# Single edits to a nanobody designed against an ArsR family regulator

The target was a bacterial transcriptional regulator of the ArsR family.

Target sequence: MNSFADHMAEHRRLKMLHVLLSSNGYTTNTHALNGMTARLGYPVEMDRTRTDVAWLAEQGLVAVEDVAGLQIVTLTERGQDAANGLAQVPGVARPRAGEV

Starting nanobody sequence: QLQLVESGGGLVQAGGSLRLSCTASGSFLFYGWFRQGPGKEREFVAYINTLTGITYYADSVKGRFTISRDNAKNTLYLQMNSLKSEDTAVYYCAALDSRSSEDYDVWGKGTRVTVSS

Computed backbone of the complex, before any changes:
């Protein structure tokens, strides 16, 4: 993995997990996730956020539920571990020491 | 045409310091440094998020290297202290714009840093 775009995607994904970790019940919808991640310095279009969510779900880091056309995203236990640096997942950046 | 031009590479003894510069012809959201050592793949060194001002470093350089940017000169810097032989590489400046539906990254041609023991 040596492209700048790939490296930034890893950091964006970690930030998405941190947003979920800070959310009530480790849960939010994809629109809120996109907006909060953008405010933390990683703005992307919604299609990119949906792609990242699908990828994170394939890795077992989040669970996705469709409720009346709204995607609800919940952090799994393994997703919590990745967000806290307790699990290493290729494609997700490692948090810095003390970063939560 | 958007271009990145690195300078400041050279030969330095272990324990020494060197500052790399990179001048950009346009504005980007992210700027970074990557390096490729002999027989190795290109690896991440550091980046700066221009929206937040936050910097990130690879574990191998943390505490020794500092990335910074001069907005007025549109110039990115990498201050390298306490250099080790393992830091020997071609160092590349990179920039990324991710505001479109597809990422577009631009790379410099590289500047060689050699750290002798």
């Amino acid at each position: 993995m040596n492209s700048f775009a790939d490296h930034m995607a890893e950091h964006r994904r970690l930030k998405m997990l941190h947003v979920l970790l800070s959310s009530n019940g480790y849960t939010t919808n994809t629109h809120a996730l996109n907006g909060m991640t953008a405010r933390l310095g990683y703005p992307v279009e919604m299609d990119r956020t949906r792609t990242d969510v699908a990828w994170l779900a394939e890795q077992g880091l989040v669970a996705v539920e469709d409720v009346a056309g709204l995607q609800i995203v919940t952090l799994t236990e393994r997703g919590q571990d990745a967000a806290n640096g307790l699990a290493q997942v290729p494609g997700v950046a490692r948090p810095r020491a003390g970063e939560v | 045409q958007l271009q990145l031009v690195e300078s400041g590479g050279g030969l330095v003894q272990a324990g020494g310091s060197l500052r790399l510069s990179c001048t950009a012809s346009g504005s980007f959201l992210f700027y970074g440094w990557f390096r490729q050592g002999p027989g190795k793949e290109r690896e991440f060194v550091a980046y700066i998020n221009t929206l937040t001002g936050i910097t990130y470093y690879a574990d191998s350089v943390k505490g020794r290297f500092t990335i910074s940017r001069d907005n007025a000169k549109n110039t990115l810097y990498l201050q390298m202290n306490s250099l080790k032989s393992e830091d020997t590489a071609v160092y590349y400046c990179a920039a990324l714009d991710s505001r479109s539906s597809e990422d577009y990254d631009v790379w410099g041609k590289g500047t060689r840093v050699t750290v002798s023991s």

The site on the target included an N-terminal helix bearing Phe4, Ala5, His7, Met8 and His11, a loop containing Gly41, Tyr42 and Pro43, Arg48 in a later helix, and Arg96 in a C-terminal loop.

All structures and binding outcomes here are computed predictions, not measurements. Each variant added one edit to the best design so far, called the working design, and was compared with it. Numbering is sequential along each chain and follows no antibody scheme.

## 1. D105L

Binder Asp105 only grazed target Ser3, Phe4 and Ala5. When D105L was put into the binder, predicted affinity fell sharply. The variant could not be placed reliably on the target. A carboxylate often suits the exposed backbone amides at the start of a helix, and leucine probably forfeited that match.

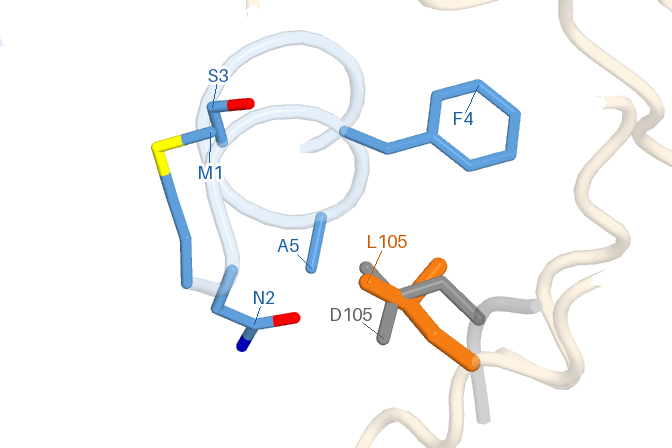
D105L beside target Met1 to Ala5, with the old side chain gray, the new one orange and target residues blue. These views use one predicted model apiece and draw its polar contacts as dashes; only those that persist from model to model count as bonds in the text.

## 2. Y56I

Binder Tyr56 lay against target His11 and Arg96. The affinity prediction for Y56I was a large decline from the working design. No dependable binding pose emerged. Flat rings stack well with histidine and arginine, which a shorter, branched isoleucine presumably could not reproduce.

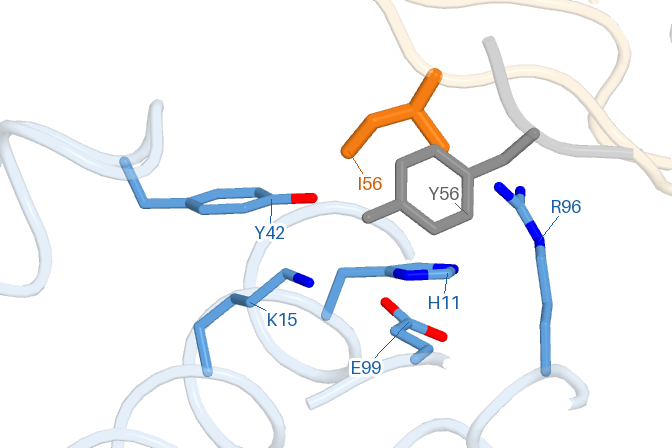
Y56I with target His11, Tyr42 and Arg96.

## 3. N49D

Binder Asn49 formed a hydrogen bond with the backbone of target Gly41. Introducing N49D gave a steep decline in modelled binding. The arrangement of the complex became uncertain. Aspartate has asparagine's shape but lacks its hydrogen-bond donor, so the edit may have left a negative charge facing a backbone carbonyl.

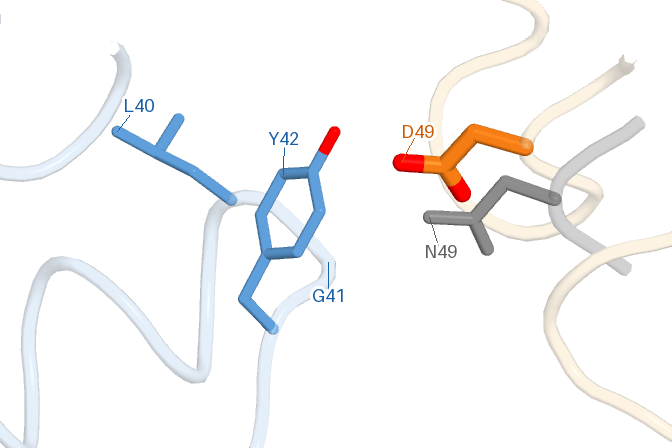
N49D with target Leu40, Gly41 and Tyr42.

## 4. Y47W

Binder Tyr47 contacted target Phe4, His7, Met8 and His11 and hydrogen-bonded to Tyr42. With Y47W in the binder, predicted affinity rose substantially, and this variant replaced the starting sequence as the working design.

Tryptophan still rested on target Phe4, Met8 and His11, but its hydrogen bond went to His7. The larger ring probably covered the helix face better. This apparently outweighed two changes at target Arg96, which lost a hydrogen bond to the backbone of binder Thr55 and came close to the like charge of binder Lys62.

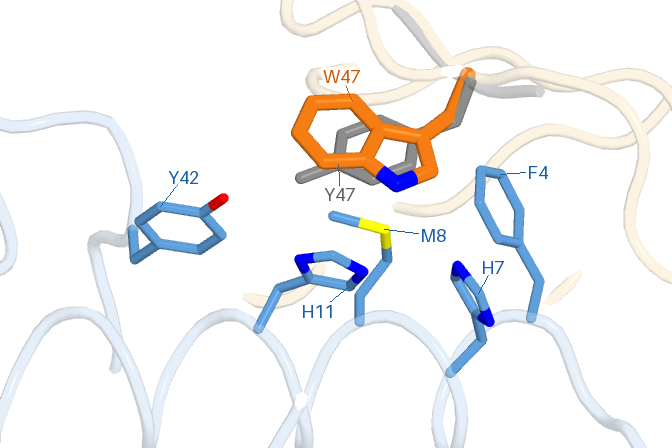
Y47W with target Phe4, His7, Met8, His11 and Tyr42.

## 5. L96W

Binder Leu96 sat against target Phe4, Ala5 and Met8. For L96W, computed affinity was far below that of the working design. Tryptophan touched the same residues, while binder Leu51 left target Gly41 and binder Ser98 gained a hydrogen bond to the backbone of target Pro43. The extra bulk may have pushed the binder out of its previous fit.

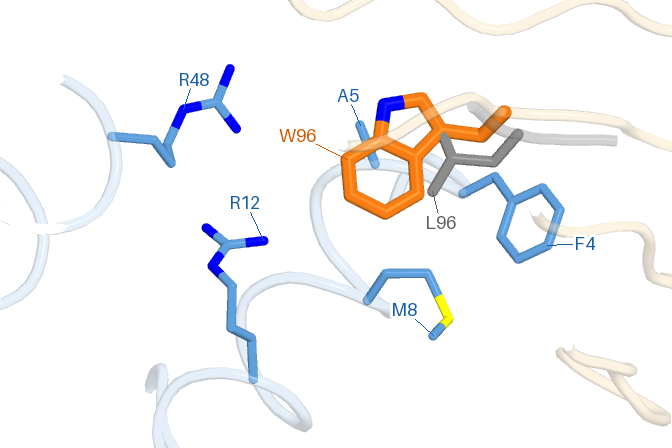
L96W with target Phe4, Ala5, Met8, Arg12 and Arg48.

## 6. L96N

L96N replaced the same leucine with a polar residue of similar size. It produced no appreciable shift in predicted binding and was not kept. Asparagine contacted target Phe4 and Ala5 but not Met8, and binder Asp103 lost contact with Ala5. Size therefore seemed to matter more here than hydrophobicity.

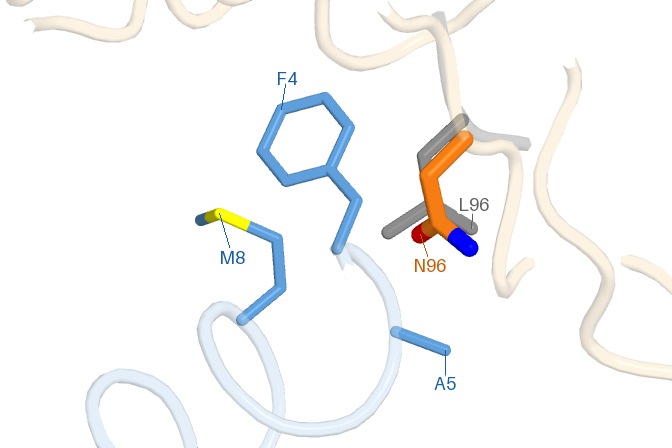
L96N with target Phe4, Ala5 and Met8.

## 7. L96G

L96G removed the side chain that met target Phe4, Ala5 and Met8. With this edit in place, expected affinity fell steeply. No reliable complex was obtained. Glycine probably left a gap against the helix and loosened the backbone, consistent with a need for a medium-sized side chain.

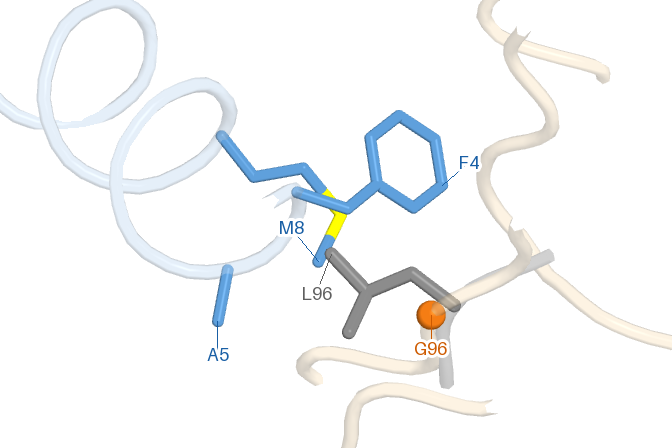
L96G with target Phe4, Ala5 and Met8.

## 8. D105Y

In the working design, which now carried Y47W, binder Asp105 touched target Phe4 and hydrogen-bonded to the backbone of Phe4 and Ala5. The prediction for D105Y was a large loss of affinity. The binder had no well-defined position on the target. A bulky, neutral tyrosine was probably unable to cap the end of the helix as aspartate could.

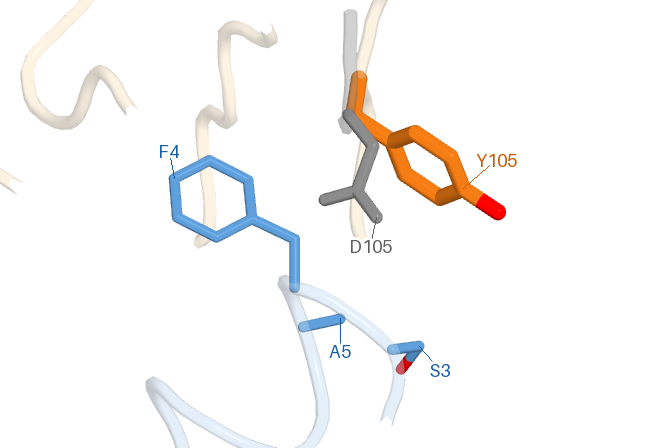
D105Y with target Ser3, Phe4 and Ala5.

## 9. G32N

Binder Gly32 made only faint contact with target Phe4. Introducing G32N caused a severe decline in modelled binding. There was no trustworthy pose to inspect, but the added side chain may have taken up space that Phe4 needed.

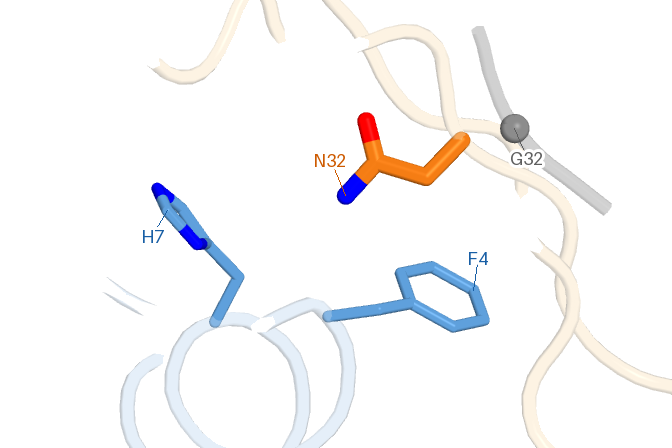
G32N with target Phe4 and His7.

## 10. W47I

Binder Trp47 covered target Phe4, Met8 and His11 and hydrogen-bonded to His7. When W47I was put in, predicted affinity fell, so tryptophan stayed. Isoleucine touched Phe4, His7 and Met8 but lacked both the His11 contact and the hydrogen bond. A new hydrogen bond from binder Tyr56 to target Tyr42 apparently did not make up for the missing indole ring.

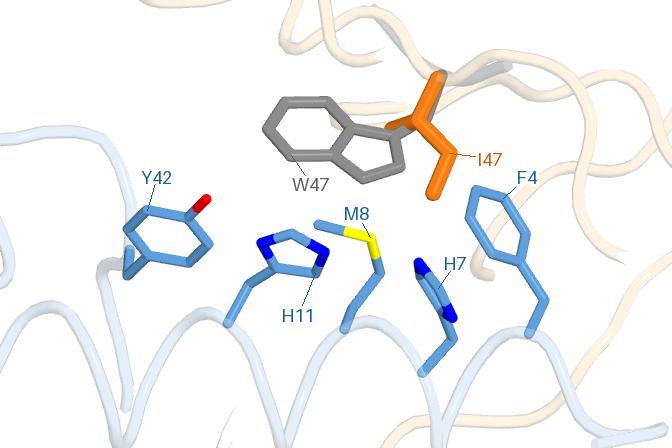
W47I with target Phe4, His7, Met8, His11 and Tyr42.

## 11. Y31L

Binder Tyr31 only brushed target Phe4. Computed affinity for Y31L showed no real departure from the working design, which was retained. Leucine was equally marginal to the interface, which probably explains the tolerance. Binder Asp105 gained contact with target Ser3, while binder Leu51, Arg99 and Asp103 lost contact with target Gly41, Pro43 and Ala5, respectively.

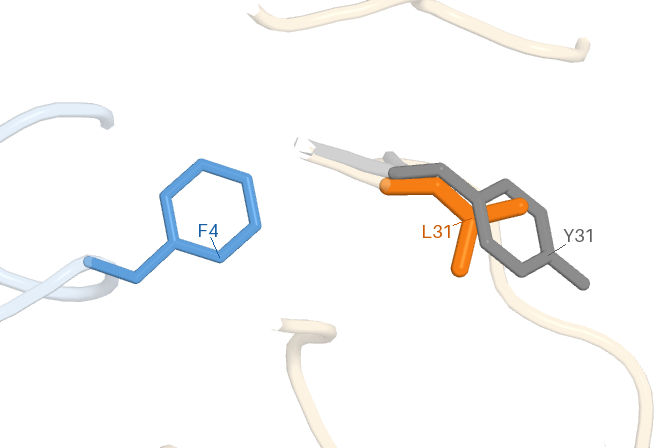
Y31L with target Phe4.

## 12. D105R

D105R reversed the charge of the binder aspartate that bonded to the backbone of target Phe4 and Ala5. It brought a large decline in predicted binding. The binding geometry was left unresolved. Like leucine and tyrosine, arginine lacks the compact carboxylate that this helix end appeared to favor.

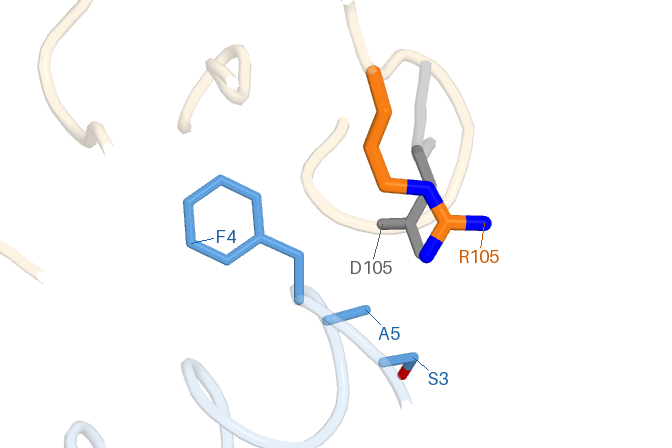
D105R with target Ser3, Phe4 and Ala5.

## 13. F30S

Binder Phe30 bridged the target's helix and loop, touching Phe4, Met8 and Tyr42. With F30S in the binder, predicted affinity fell. Serine scarcely reached Phe4 and Met8 and no longer met Tyr42. Contacts elsewhere changed just as they had with the neutral Y31L, which points to the missing ring as the likely cause.

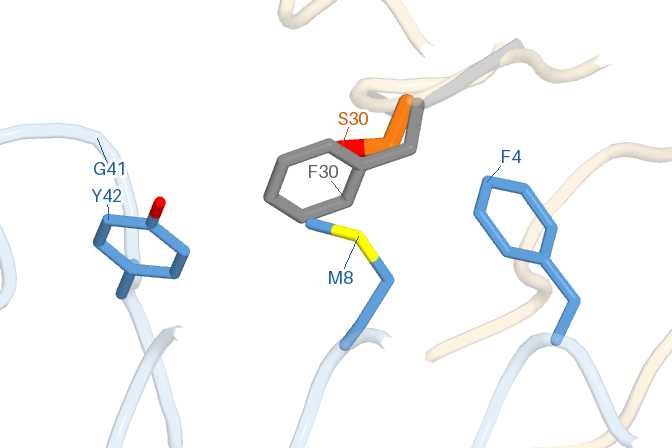
F30S with target Phe4, Met8, Gly41 and Tyr42.

## 14. I54F

Binder Ile54 had no consistent contact with the target. The affinity prediction for I54F was an improvement over the working design, and the edit was carried forward with Y47W.

Phenylalanine only skimmed target Glu99, too little to explain the result, so the benefit may have been indirect. New hydrogen bonds joined binder Tyr56 to target Arg96 and the backbone of binder Arg99 to target Arg48. Binder Asp105 gained contact with target Ser3, while binder Arg99 and Asp103 lost theirs with target Pro43 and Ala5, respectively.

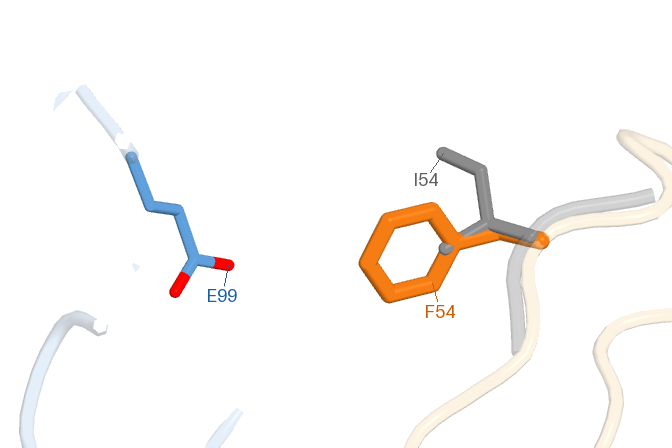
I54F with target Glu99.

## 15. D103E

Binder Asp103 formed a salt bridge with target Arg48. Introducing D103E gave a decline in modelled binding. The longer glutamate paired with target Arg12 instead, and Arg48 also lost its hydrogen bond to the backbone of binder Arg99. Keeping the charge was apparently not enough once its position had moved.

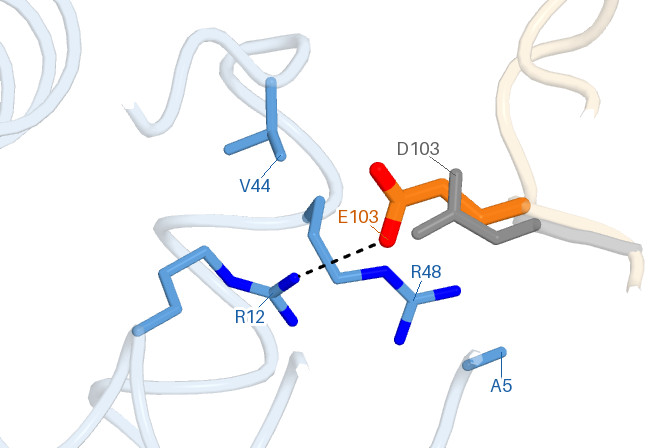
D103E with target Ala5, Arg12, Val44 and Arg48.

## 16. F30L

Binder Phe30 still lay against target Phe4, Met8 and Tyr42. When F30L was put in, predicted affinity fell sharply. Leucine kept only the Met8 contact. Binder Trp47 exchanged target His11 for Tyr42, and binder Arg99 lost its hydrogen bond to target Arg48. Hydrophobicity alone seemed a poor substitute for the ring, although the contacts do not clearly explain why leucine cost more than serine had in the earlier working design.

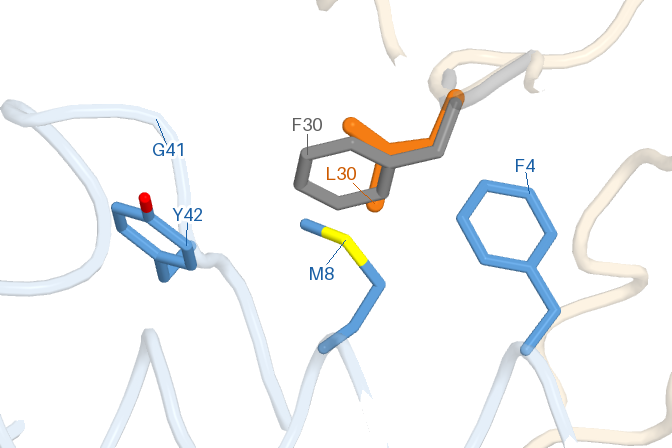
F30L with target Phe4, Met8, Gly41 and Tyr42.

## Final design

The best design carried Y47W and I54F. It was predicted to bind far better than the starting nanobody, and its interface was modelled with confidence.

Final sequence: QLQLVESGGGLVQAGGSLRLSCTASGSFLFYGWFRQGPGKEREFVAWINTLTGFTYYADSVKGRFTISRDNAKNTLYLQMNSLKSEDTAVYYCAALDSRSSEDYDVWGKGTRVTVSS

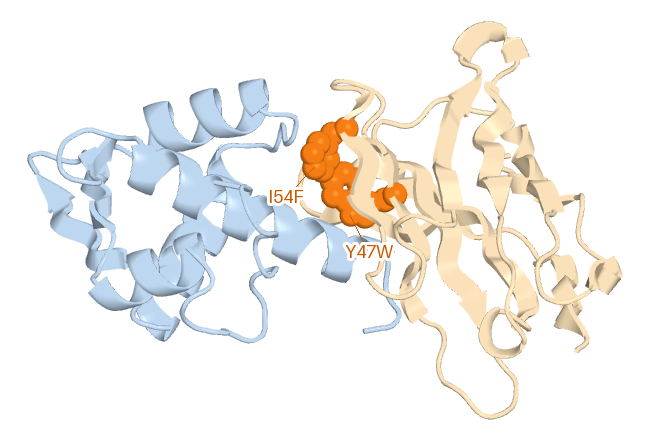
The final complex, with the target pale blue, the binder pale orange and the Y47W and I54F side chains as orange spheres.

## What the target wants from a binder

The predictions favored aromatic side chains against the target's N-terminal helix: tryptophan at binder position 47 to cover the helix and bond to target His7, and phenylalanine at 30 to span target Phe4, Met8 and Tyr42. Space around Phe4 appeared limited. Glycine was preferred to asparagine at binder position 32, and position 96 accepted medium-sized leucine or asparagine but neither tryptophan nor glycine.

Around this core, the predictions favored precisely placed polar groups: binder Asp105 at the start of the target helix, Asn49 at the backbone of target Gly41, and Asp103 opposite target Arg48. Tyrosine suited binder position 56, against target His11 and Arg96, and phenylalanine helped at 54, probably indirectly. On this computed evidence, the edits to avoid are removing the rings at 30, 47 or 56, crowding target Phe4, and altering the charge or reach of the polar contacts, even by changes as modest as N49D and D103E.